The target is the ATP-dependent Clp protease adapter protein ClpS from Helicobacter pylori.

Target sequence: MKMYNIPTPTMAQVIMVDDPITTTEFVISALRDFFDKSLEEAKALTSSIHRDGEGVCGVYPYDIARHRAAWVRDKAKALEFPLKLLVEEIK

Starting antibody Fv, with heavy (HC) and light (LC) chains each numbered sequentially: VH: QVQLVQSGAEVKKPGASVKVSCKAFGYTFTDNYIHWVRQAPGQGLEWVGWINANKGNARYAQKFQGRVTMTRDTSISTAYMELSRLRSDDTAVYYCARGSRNSPDQLISWGQGTMVTVSS VL: DIQMTQSPSSVSASVGDRVTIACQASQYIGDDVNWYQQRPGKAPQLLIYKASSLHSGVPSRFSGSGSGTDFTLTINSLQPEDFATYYCQQFYVFPATFGGGTKLEIK

All structures and binding outcomes here are computed predictions, and none has been tested by experiment.

## Design 1

The LC takes F to Q at position 91 and F to H at position 94, and predicted affinity falls sharply. In the starting incumbent, LC F91 rests against target L86 and LC F94 against target E88, while their backbones hydrogen-bond to target K84 and V87, respectively. The new complex cannot be placed reliably. Reduced hydrophobic cover over this strand may be responsible, but the swaps cannot be separated.

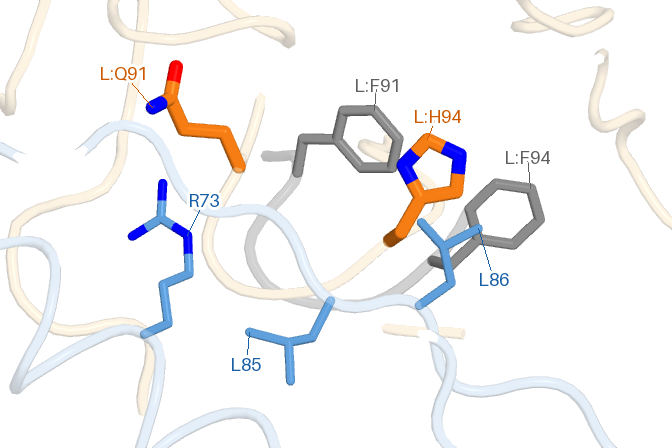
LC F to Q at 91 and F to H at 94 with target R73, L85 and L86, the old binder overlaid on the new pose (old side chains gray, new orange, target blue). In every panel, a dashed line is a polar contact in that particular model; a bond that most other predictions lack is treated as absent in the text.

## Design 2

With LC swaps Y to A at position 92 and F to K at position 94, the design ranks far worse. No trustworthy binding geometry emerges. Alanine lacks the ring that LC Y92 lays against target R73, and any attraction between the new lysine and target E88 apparently fails to compensate.

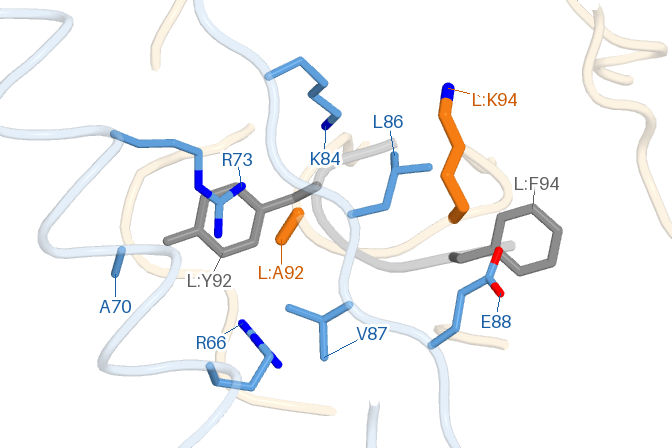
LC Y to A at 92 and F to K at 94, with target R73, L86 and E88.

## Design 3

Combining HC R to W at position 101 with LC I to V at position 29 is expected to hurt. Tryptophan leans on target P20 as arginine does, and LC 29 only grazes target R66 either way. Elsewhere, LC Q27 loses packing against target Y62 and R66, and LC Y92 loses a hydrogen bond to target R73. These losses may outweigh gains such as a salt bridge from LC D32 to target R73.

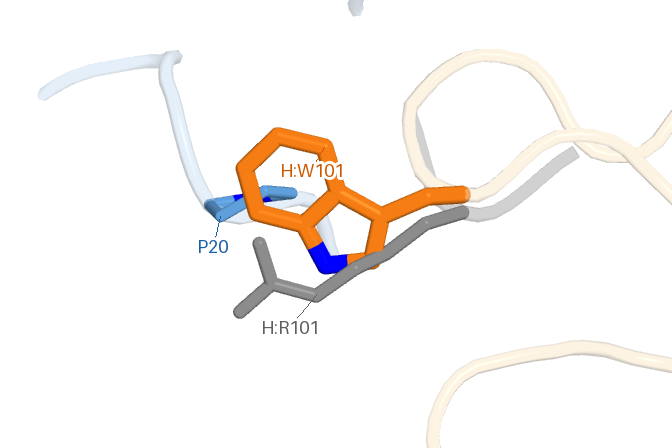
HC R to W at 101, beside target P20.

## Design 4

A single LC swap, V to L at position 33, weakens the modelled interaction. Neither residue keeps a contact with the target, but neighbouring LC D32 loses its salt bridge to target K84, and LC D1 approaches the like-charged target E89. The larger side chain may act indirectly by shifting its loop.

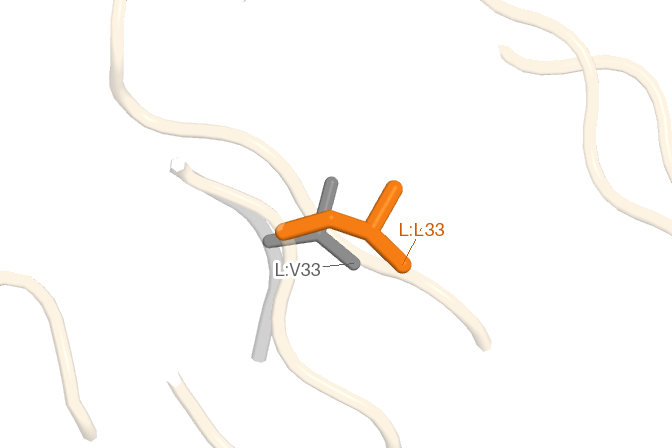
LC V to L at 33, with no target residue near enough to show.

## Design 5

HC swaps N to D at position 102 and D to G at position 105 are predicted to diminish binding. HC 102 moves from target P20 to I21 and P82, placing a charge among nonpolar side chains. Glycine gives up the salt bridge and packing between HC D105 and target K84. Either change could contribute.

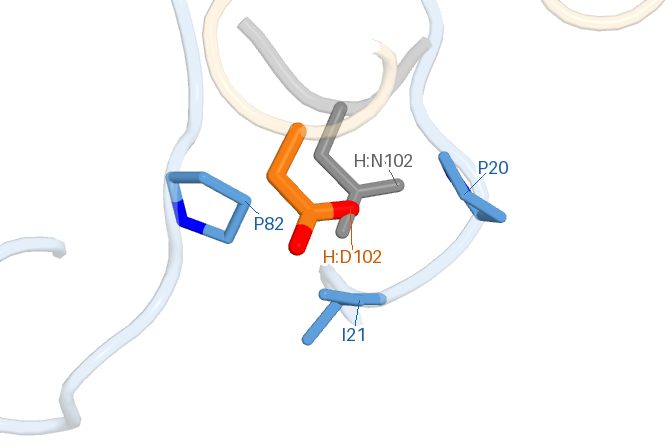
HC N to D at 102, with target P20, I21 and P82.

## Design 6

This design pairs HC N to H at position 57 with LC F to Y at position 94, and ranks worse. HC 57 trades its hydrogen bond to target E54 for one to the backbone of target D52. LC Y94 adds contact with target I15 and L86, but LC Y92 stops hydrogen-bonding to target R73, which now pairs with LC D31 and D32. The rearranged polar network may cost more than the added packing returns.

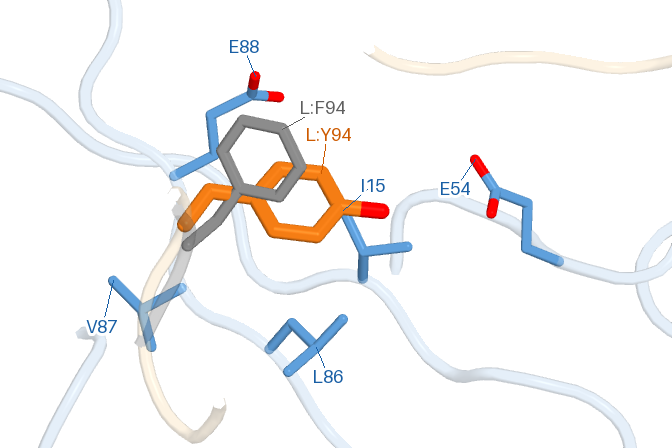
LC F to Y at 94, with target I15, L86, V87 and E88.

## Design 7

After HC S to L at position 103, predicted affinity falls. Leucine settles against target P82, which serine only brushes. LC F91 also gains packing with target K84, while LC Q27 loses it with target R66. These contacts do not clearly explain the decline.

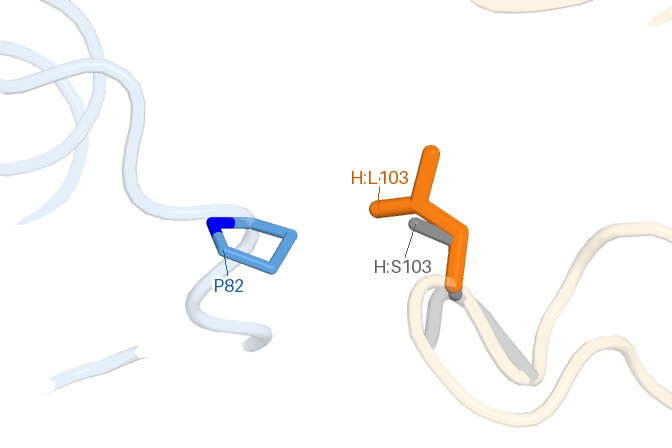
HC S to L at 103, beside target P82.

## Design 8

After HC N to L at position 102, predicted affinity rises, and this design becomes the incumbent. Asparagine lies against target P20, whereas leucine reaches both P20 and I21. This nonpolar patch of the target loop probably favors a side chain that offers hydrocarbon surface without burying an amide.

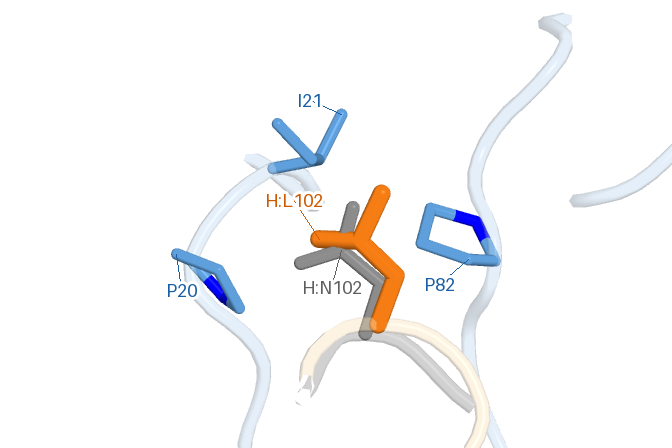
HC N to L at 102, with target P20, I21 and P82.

## Design 9

HC L to T at position 102 leaves predicted affinity about level, so the incumbent keeps leucine. Threonine also contacts target P20 and I21, suggesting that its methyl-bearing branch supplies enough nonpolar surface.

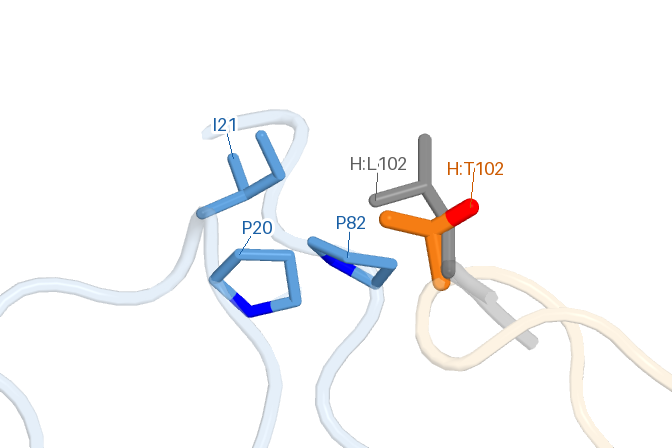
HC L to T at 102, with target P20, I21 and P82.

## Design 10

HC R to W at position 59, HC D to Y at position 105 and LC F to K at position 94 together make the modelled interaction much weaker. The binding arrangement becomes uncertain. The swaps remove the charges that link HC R59 to target E54 and E88 and HC D105 to target K84, along with the ring covering target L86. Losing charge pairing while adding HC bulk is a plausible cause.

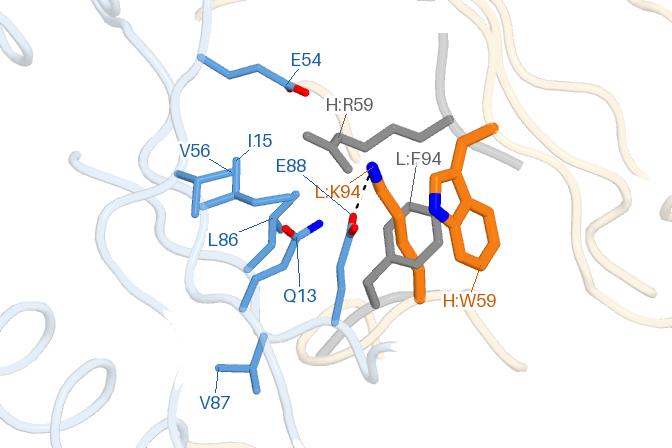
LC F to K at 94 and HC R to W at 59, with target I15, E54, L86 and E88.

## Design 11

With HC P to I at position 104 and LC F to N at position 94, the design ranks about the same and is not retained. Isoleucine reaches target V17 and K84, where proline has no lasting contact. Asparagine keeps the backbone bond to target V87 and hydrogen-bonds to E88, but leaves L86. HC Y33 also loses its packing against target V17, so gains and losses may cancel.

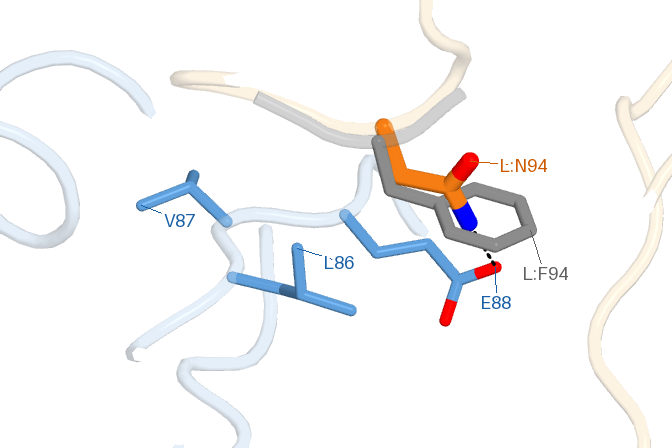
LC F to N at 94, with target L86, V87 and E88.

## Design 12

The HC takes S to E at position 100, S to G at position 103 and P to I at position 104. Predicted binding hardly moves, and the incumbent stands. HC 100 and 103 stay clear of the target, while HC I104 again meets target V17 and K84. Any benefit may be offset by a lost hydrogen bond between LC Y92 and target R73.

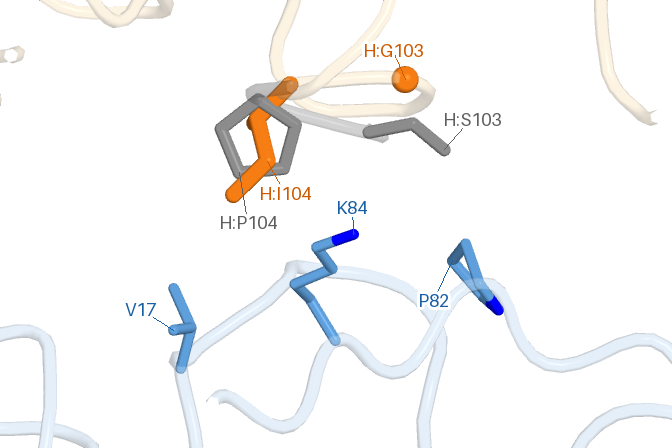
HC P to I at 104 and S to G at 103, with target V17, P82 and K84.

## Design 13

HC L to T at position 102, HC D to S at position 105 and LC S to T at position 52 are together expected to help slightly, and all carry forward. HC T102 holds target P20 but not I21, HC S105 replaces the salt bridge to target K84 with a hydrogen bond, and LC 52 remains off the interface. The contacts leave the small gain unexplained, though this salt bridge appears dispensable.

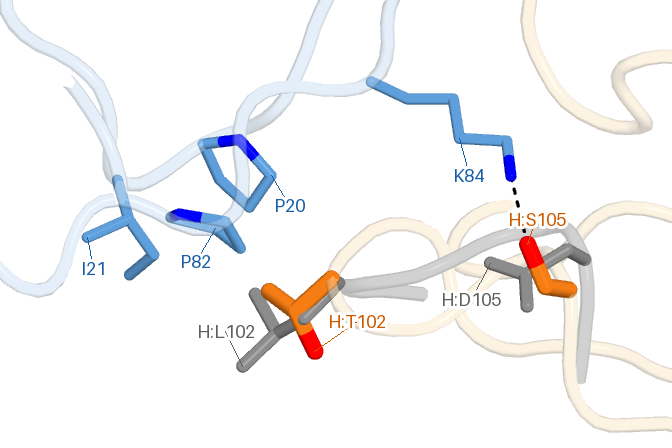
HC L to T at 102 and D to S at 105, with target P20, I21, P82 and K84.

## Design 14

Swapping HC S to P at position 100 and LC I to L at position 29 leaves the modelled interaction essentially unchanged. Neither position engages the target steadily, before or after, which fits the neutral result. The incumbent stays.

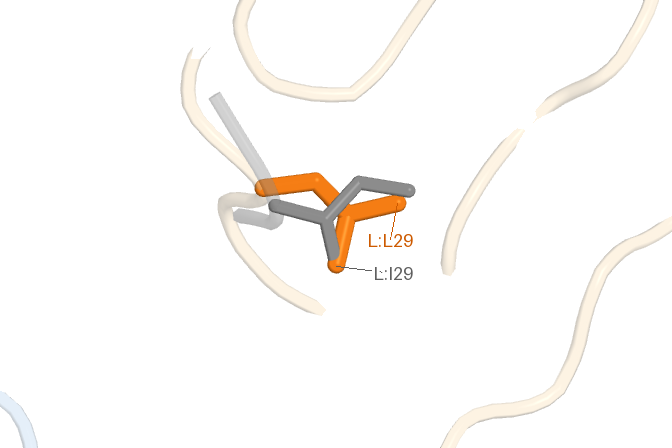
LC I to L at 29, with no target residue within drawing range.

## Design 15

HC N to S at position 52 with LC V to Y at position 93 ranks roughly level with the incumbent and is not kept. HC 52 loses only a glancing contact with target G53. Tyrosine sits against target Y62, R66 and V87, which valine merely skims, but LC Q27 and Y28 lose their hydrogen bonds to target R66. The ring seems to exchange existing contacts for others of similar worth.

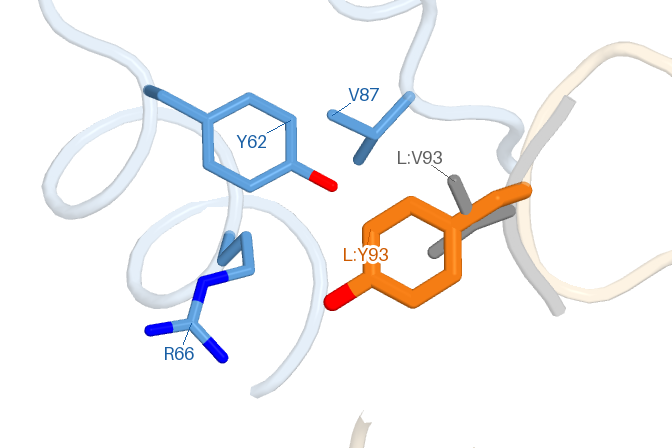
LC V to Y at 93, with target Y62, R66 and V87.

## Design 16

HC Y to F at position 33, LC G to S at position 30 and LC F to E at position 94 are predicted to diminish binding greatly. No dependable complex is obtained. In the incumbent, HC Y33 touches target V17, LC G30 has no stable contact, and LC F94 covers target L86 and E88. Glutamate there might repel E88, although the other swaps could also matter.

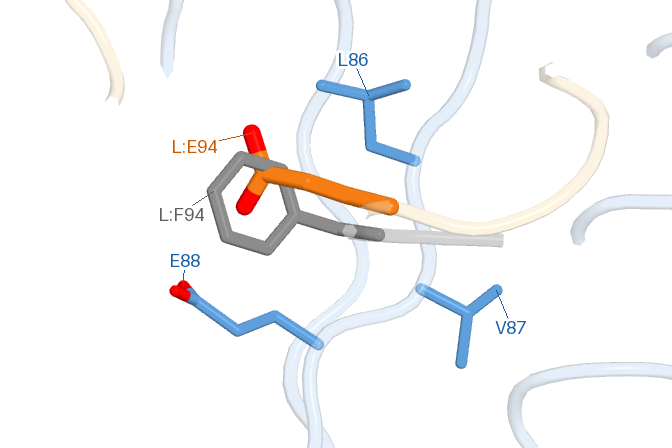
LC F to E at 94, with target L86, V87 and E88.

## Design 17

The LC takes Y to F at position 28 and D to W at position 32, and predicted affinity drops steeply. The antibody's placement is no longer reliable. LC Y28 bonds to target R66 through its backbone, as phenylalanine could in principle, whereas bulky, neutral tryptophan cannot reproduce the salt bridge from LC D32 to target K84. That makes tryptophan the likelier cause, though it is not tested alone.

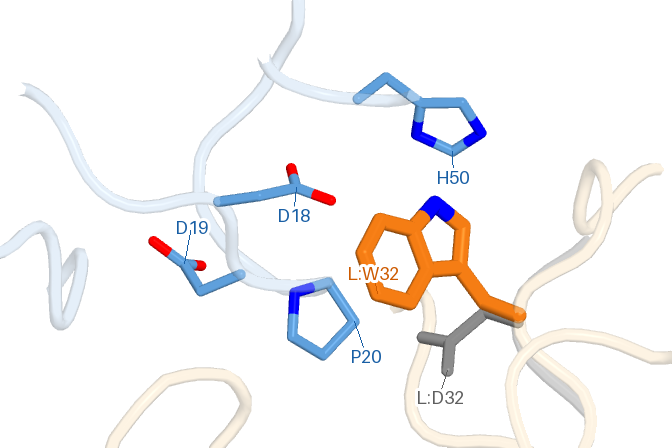
LC D to W at 32 with target D18, D19, P20 and H50, the old binder overlaid on the new pose.

## Design 18

HC S to P at position 100 with LC F to L at position 94 is predicted to boost binding, and both swaps enter the incumbent. Proline makes no steady target contact. Leucine preserves phenylalanine's packing against target L86 and E88 and its backbone bond to V87, so the contacts offer no explanation. A better fit at LC 94 or a stiffer HC loop is possible, although the proline brings no net gain in design 14.

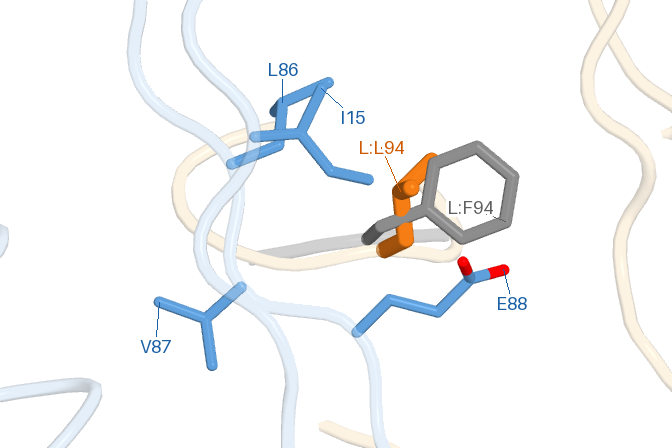
LC F to L at 94, with target I15, L86, V87 and E88.

## Design 19

With HC K to Y at position 55 and LC Y to Q at position 92, the modelled interaction gets slightly stronger, and both swaps are kept. HC Y55 retains packing against target R51 and D52, adds G53, and hydrogen-bonds to the target backbone at H50 instead of R51. LC Q92 still rests on target R73 but trades its hydrogen bonds there for one to R66 and a backbone pairing with V87. Broader packing or closer pairing with the strand could each account for the gain.

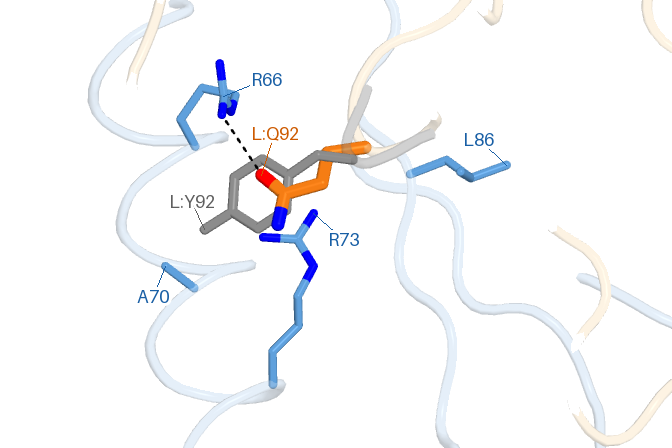
LC Y to Q at 92, with target R66, A70, R73 and L86.

## Final design

Design 19 is the best overall and ranks far better than the start. It carries HC Y55, P100, T102 and S105, and LC T52, Q92 and L94.

Final sequence: VH: QVQLVQSGAEVKKPGASVKVSCKAFGYTFTDNYIHWVRQAPGQGLEWVGWINANYGNARYAQKFQGRVTMTRDTSISTAYMELSRLRSDDTAVYYCARGPRTSPSQLISWGQGTMVTVSS VL: DIQMTQSPSSVSASVGDRVTIACQASQYIGDDVNWYQQRPGKAPQLLIYKATSLHSGVPSRFSGSGSGTDFTLTINSLQPEDFATYYCQQFQVLPATFGGGTKLEIK

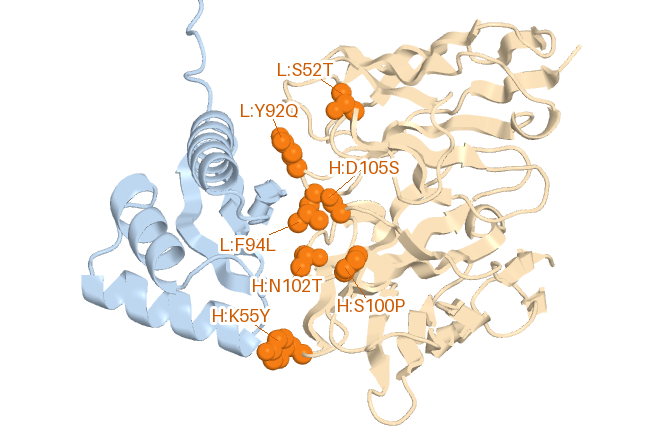
The final complex, with the target pale blue, the binder pale orange and side chains changed from the start as orange spheres.

## What ClpS wants from a binder

The predictions favor an LC loop hydrogen-bonded through its backbone to the target strand from K84 to E88, with LC F91 and L94 joining HC W50 over target L86. Leucine at LC 94 features in the best designs and asparagine is tolerated in one combination, while every design with lysine, glutamate or histidine there ranks far worse, always alongside other swaps.

Around this core, the models favor complementary charges: HC R59 against target E54 and E88, LC D32 against target K84, and LC D31 against target K77. Designs that include tryptophan at HC 59 or LC 32 fare badly, whereas HC 105 can be a small, neutral serine. Amides at HC 57 and at LC 27 and 92 supply hydrogen bonds to target E54 and R66, respectively, and tyrosines at HC 33 and 55 cover target V17 and the stretch from R51 to G53.

The clearest single preference is at HC 102, where leucine or threonine suits target P20 and I21 better than asparagine. Extra hydrophobic bulk is not favored everywhere: leucine at HC 103 or LC 33 lowers predicted affinity, and added packing at HC 104 or LC 93 comes with losses elsewhere and no net gain.